Scientist: The target is a macroglobulin domain-containing protein from Chloroflexota.

Target sequence: MDIFFTNPNDIPLPPNEVKIRALRAEPYPDKKRIRIYLEVTPFQKRPFGELVISDEDGIQVAIANIIEPMSNRIEVVLHIRKENPVGKYTLKATISFADEMEEGQRNAEKIVRPEFYTVDTMETSFEIVE

Starting minibinder: RYYRTVIITYWFDERTGRLYADAEYFYYDEYGREIGYEEYDMRIEELPRRYRERIEESYRRRR

The two are predicted to dock like this:
């Protein structure tokens, strides 16, 4: 049986095959806003994304939740509200999906709430300078 | 048929000692064209509990 393919990079993938392709953070000159670019593989189902910025002391200073994006290329602006924002930061991205059909089992005897499962993570660092 | 993307951002402000959040809702038609947009400041109690706890726990460990 022959399977016809388009460009492999354009084929939407099932949840367990979705990967993060790129993760970048670019501080704005104002030392407050951080432009984040997140690219994932094309997806058959729209994922849940989480972006977490931590400072050098490991304090989580900003978080974004990206719920069911339409595009596999995502831009988000996060704000850092530190008195002195200069320093090094870690950005972590997490892509997850909900368990789909455990919800269809709630007629059994109890309501089952969906659980999220992580399919990929990626980290990068950036620095805010004077 | 419509689709919705939600982006929730939140941060800890050292000057006030408070958590802040903002929610953006993007609405699309069946062809993926954006047809609507809403933005709301979120109250702390409206944050997903696990995210609020992660930030608060991080700051508690620093104290």

All structures and binding changes here are computed predictions, with nothing measured at the bench.

What does R54→V do, in the binder's helix?

Colleague: Predicted affinity stays about level. R54 forms a salt bridge with target E50, whereas valine rests against target F48, I67 and F116. The pose shifts and other contacts appear, including a salt bridge from binder R50 to target E68. The gains may offset the loss, and the starting design remains the current lead.

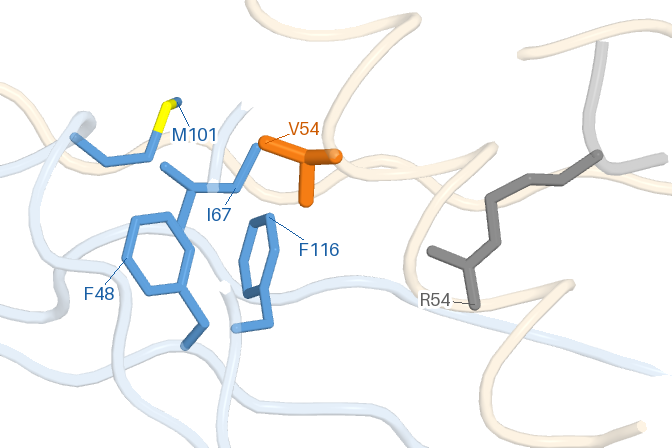
R54→V near target F48, I67, M101 and F116, with the old binder overlaid on the new pose, the old side chain gray, the new one orange and target residues blue. The close-ups each come from a single predicted structure, whose polar contacts are dashed; some don't hold up in repeat predictions, and the text doesn't count them.

Scientist: And S58→T, one turn along the helix?

Colleague: It is predicted to be harmless, but is not kept. Serine only grazes target Q60, while threonine, with its extra methyl group, packs against Q60 and I63. That closer fit brings no evident advantage.

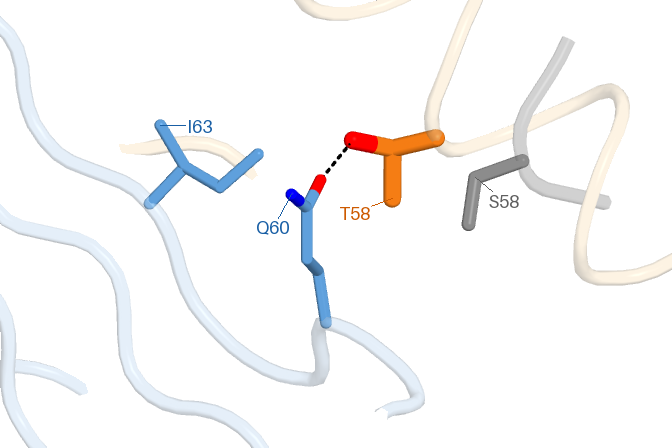
S58→T beside target Q60 and I63.

Scientist: What about R62→H, near the end of the helix?

Colleague: Computed binding hardly moves. Arginine leans on target I59. Histidine instead hydrogen-bonds to target E50, touches V52 and K92, and makes a backbone hydrogen bond to Q60. The longer list of partners is not enough to displace the current lead.

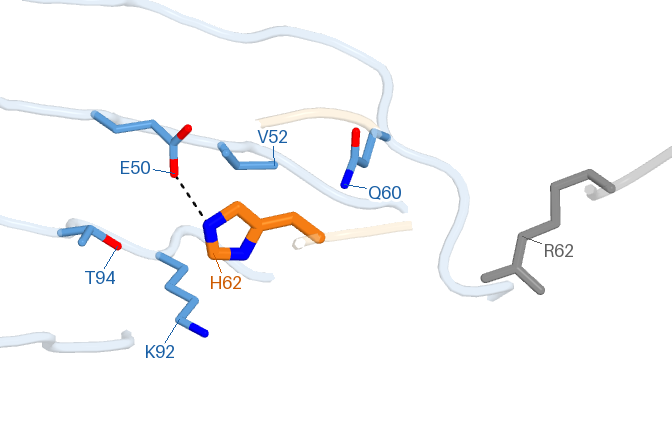
R62→H with target E50, V52, Q60, K92 and T94.

Scientist: How does R4→T fare in the binder's first strand?

Colleague: Predicted affinity is essentially unchanged, so R4 stays. Both residues hydrogen-bond to target R46 through their backbone, which probably explains why the side chain matters little.

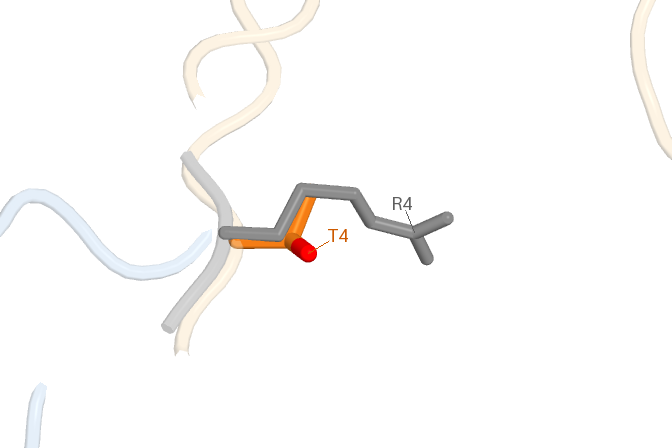
R4→T, with no target residue close enough to draw.

Scientist: Farther along that strand, what does F12→L do?

Colleague: This replacement is predicted to be neutral and is not adopted. F12 makes a backbone-to-backbone hydrogen bond with target V61, while leucine merely brushes Q60, V61 and R81. Binder R50 picks up a contact with target P114, which might compensate.

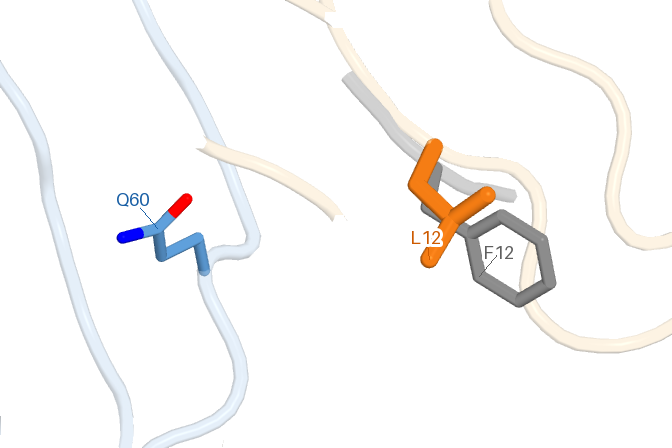
F12→L next to target Q60.

Scientist: And V6→Y, in the same strand?

Colleague: Computed binding goes down, so valine stays. Both residues pair their backbone with target I67 and pack against it, so the contacts do not explain the drop. Valine's branched side chain favors strands, and a bulky ring may fit less comfortably here.

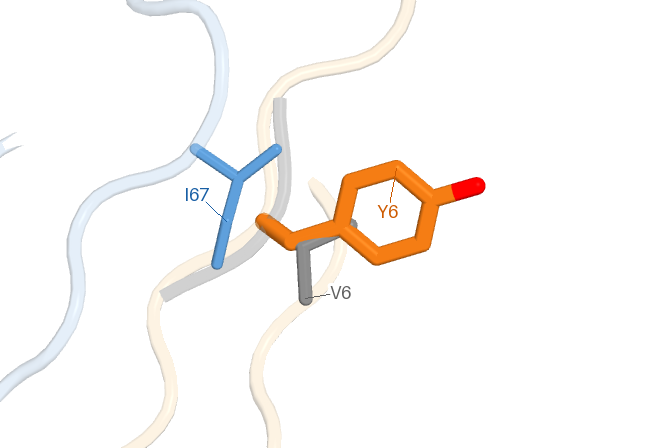
V6→Y against target I67.

Scientist: What happens with M42→L, in the third strand?

Colleague: It is predicted to boost binding, and this mutant becomes the current lead. Neither residue keeps a steady contact with the target, so the effect is presumably indirect. Leucine is less flexible than methionine and might settle the binder's own fold, but that is a guess.

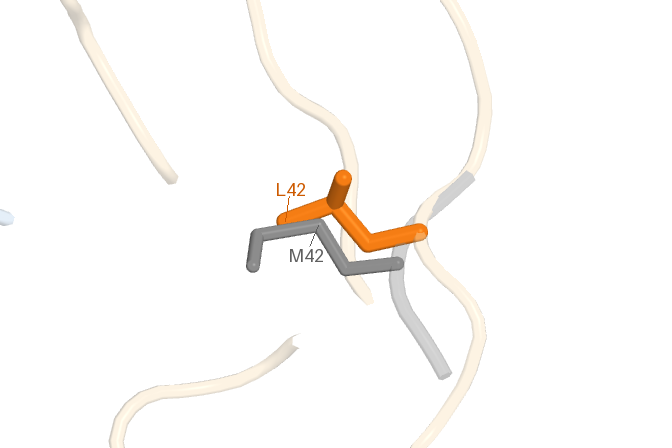
M42→L, with no target residue within drawing range.

Scientist: With L42 in place, what about E57→D in the helix?

Colleague: There is no real change in predicted affinity, and E57 is retained. Neither acid engages the target consistently. Binder R62 ends up near the similarly charged target K82, at no apparent net cost.

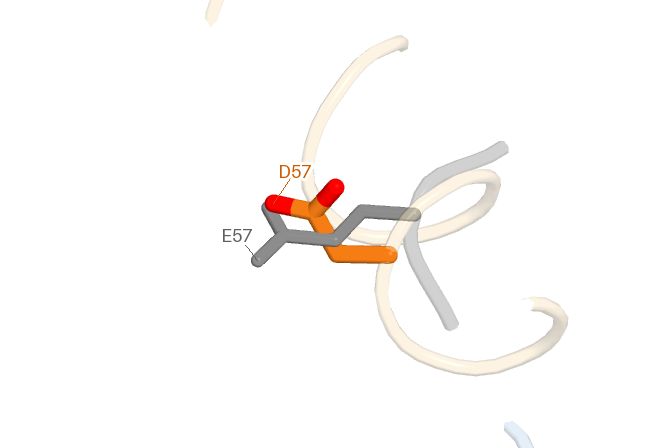
E57→D, with no target residue near enough to show.

Scientist: What does E14→L do, in the loop after the first strand?

Colleague: That is predicted to be harmful, and it is dropped. In the current lead, E14 forms a salt bridge with target K82 and hydrogen-bonds to the backbone of R81 and E83. Leucine only skims R81 and K82, and binder D13 also loses touch with R81. A hydrocarbon side chain cannot replace a carboxylate's polar bonds, which probably loosens this loop's hold.

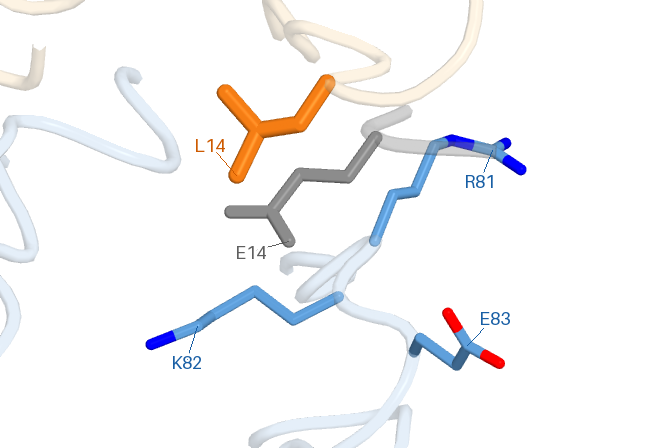
E14→L beside target R81, K82 and E83.

Scientist: What about F12→L again, now alongside L42?

Colleague: Here predicted affinity decreases, so F12 stays. Phenylalanine lightly touches target V61 and R81, and leucine has no lasting contact. Binder E14 also loses its bonds to target R81, K82 and E83, so the ring may help position the loop in this design. A replacement that is neutral in one background need not be in another.

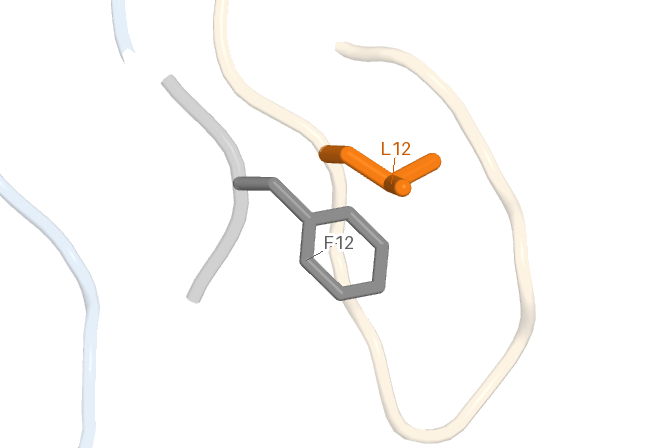
F12→L, with no target residue close enough to appear.

Scientist: How does Y28→Q turn out, in the second strand?

Colleague: Computed binding goes down sharply, and tyrosine is kept. Both residues lie against target M70, though a flat aromatic ring generally suits methionine better than a flexible amide does. Elsewhere, binder W11 loses contact with target H79, and binder D13 and E14 lose contacts with R81. These changes do not clearly account for so large a fall, and tyrosine may also support the binder's sheet.

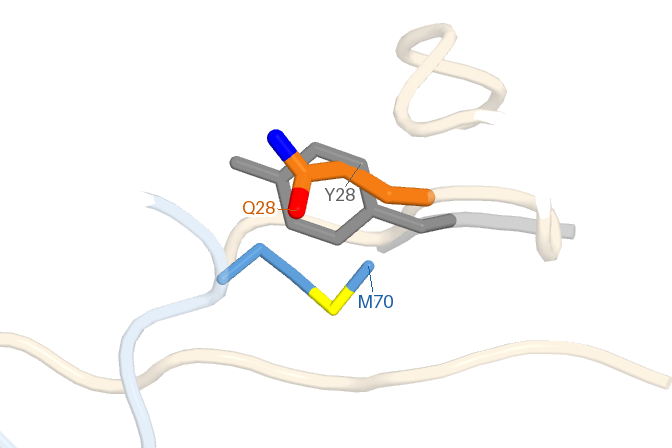
Y28→Q against target M70.

Scientist: Back in the helix, what about R50→Y?

Colleague: It is predicted to make little difference, and the current lead stands. Neither side chain holds a steady contact with the target, so the ring finds no evident use and the charge is not missed.

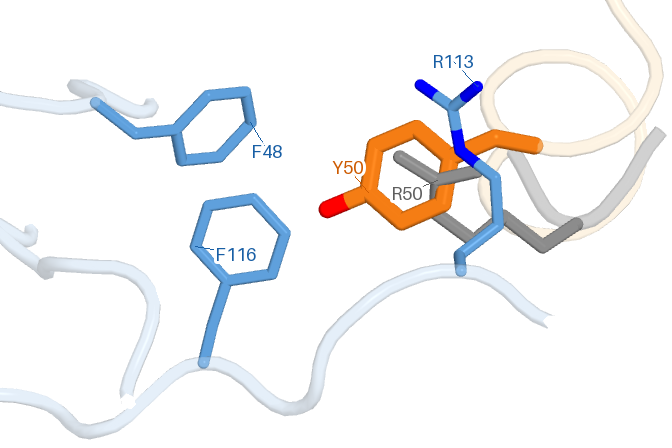
R50→Y near target F48, R113 and F116.

Scientist: And its neighbor, Y51→H?

Colleague: Predicted affinity is much the same, so Y51 remains. Tyrosine packs against target N65 and hydrogen-bonds to it. Histidine does likewise and adds a hydrogen bond to target E50, while binder R62 comes close to the positive target K82. Either polar ring seems to serve.

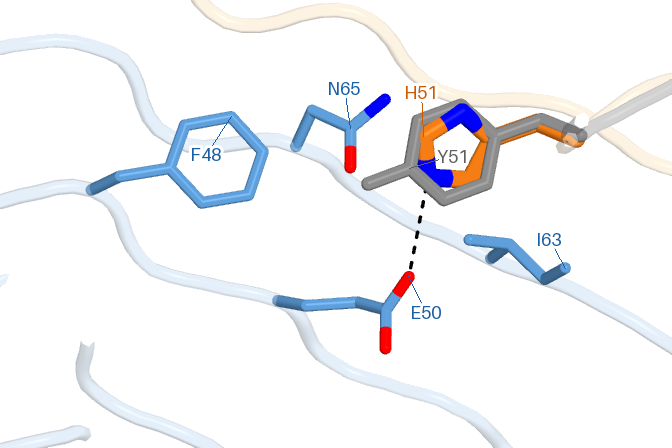
Y51→H with target F48, E50, I63 and N65.

Scientist: What does T9→E do, midway along the first strand?

Colleague: Computed binding goes up, making this mutant the current lead. Threonine sits against target A64 and L78. Glutamate keeps the L78 contact and reaches target H79, hydrogen-bonding to both its backbone and its side chain. Its length and carboxylate probably provide a better anchor, and binder R62 also gains a hydrogen bond to target Q60.

Meanwhile, binder W11 loses its contact with target H79, and binder D13 and E14 lose theirs with R81. The same losses accompany Y28→Q, so they are unlikely to explain that mutant's fall by themselves.

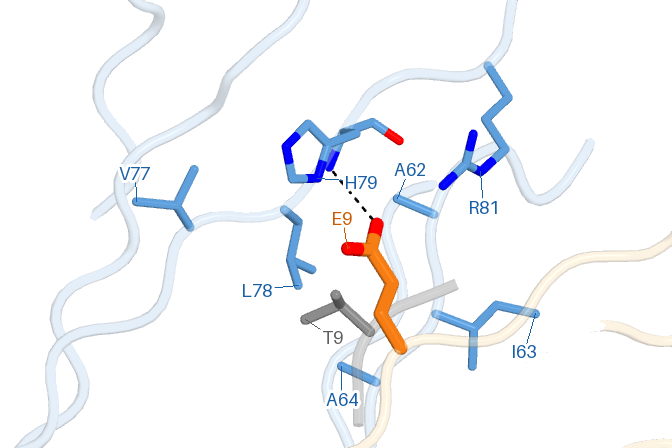
T9→E among target A62, I63, A64, V77, L78, H79 and R81.

Scientist: What if that position then changes by E9→L?

Colleague: Predicted affinity is far lower, so glutamate stays. Leucine packs against target A64 and L78 but cannot make the hydrogen bonds to H79. The pose shifts, and binder T5 loses its hydrogen bond to the backbone of target M70. Threonine, glutamate and leucine all touch L78, so the link to H79 is probably what sets glutamate apart.

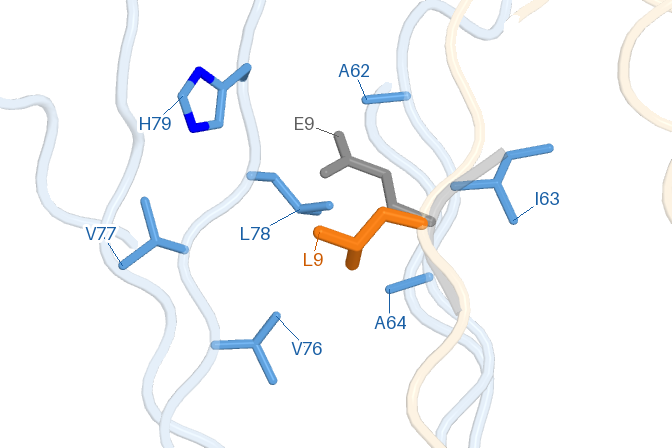
E9→L among target A62, I63, A64, V76, V77, L78 and H79.

Scientist: How does R62→N fare in the helix?

Colleague: It is predicted to be helpful, and this mutant takes over as the current lead. By now, R62 forms a salt bridge with target E50, hydrogen-bonds to Q60 and packs against Q60 and I63. Asparagine gives up Q60, but hydrogen-bonds to E50 and still touches I63. Binder R54 and I55 both gain contact with target N65, so the smaller residue may let the helix seat better. Histidine also reaches E50, in the starting design, with no predicted gain, so that bond alone is probably not the reason.

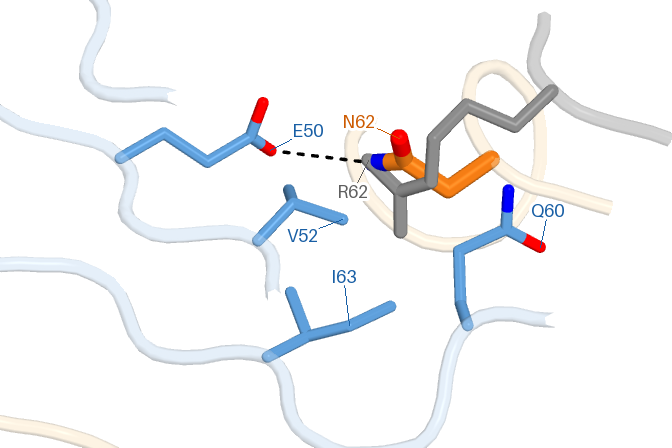
R62→N with target E50, V52, Q60 and I63.

Scientist: And I44→V, in the loop before the helix?

Colleague: Computed binding holds steady, and the replacement is not kept. Neither residue has a persistent target contact, and trimming a methyl group seems to matter little.

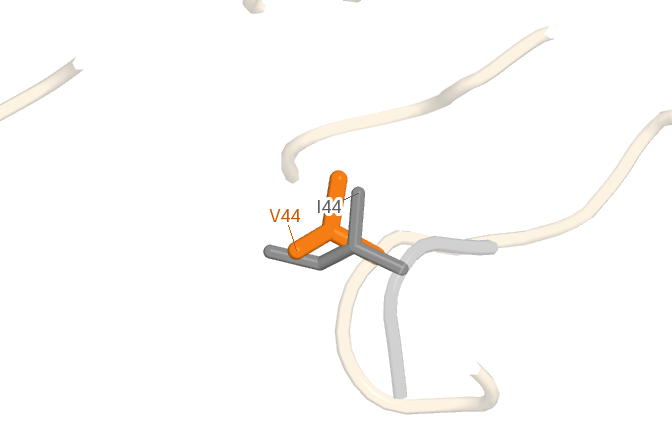
I44→V, with no target residue close enough to include.

Scientist: Which design comes out best overall?

Colleague: The one carrying T9→E + M42→L + R62→N. Its predicted affinity is much higher than the starting design's, and its interface is modelled with confidence.

Final sequence: RYYRTVIIEYWFDERTGRLYADAEYFYYDEYGREIGYEEYDLRIEELPRRYRERIEESYRRNR

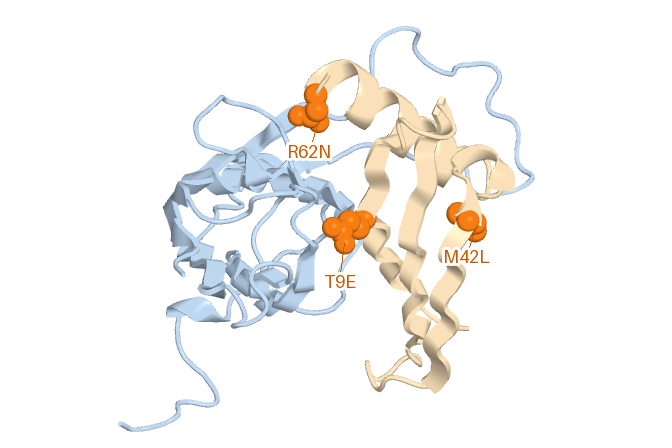
The whole final complex, with the target pale blue, the binder pale orange and side chains that differ from the start as orange spheres.

Scientist: So what does this target want from a binder?

Colleague: The predictions favor a strand that extends the target's sheet, with the backbones of binder V6, I8 and Y10 pairing with target I67, N65 and I63. Along it, they favor compact valine over tyrosine at binder position 6, and glutamate at 9, long enough to lie against target L78 and bond to H79. Binder Y3 and Y28 place aromatic rings against target M70, with predicted binding especially sensitive to the change at 28.

The helix supplies the other part of the interface. Binder Y51 and R54 cover target I67, R54 also reaches F48 and F116, and binder S58, R61 and N62 offer polar partners to target E50. A small, neutral hydrogen-bonding side chain is favored at 62, while 51, 54 and 58 each tolerate the alternative tried. Away from the target, leucine is preferred to methionine at binder position 42.

The predictions argue against leucine in place of the binder's glutamates at 9 and 14, glutamine at 28 and, in the L42 background, leucine at 12. They also caution against chasing extra contacts alone, since several mutants add them with no rise in computed binding.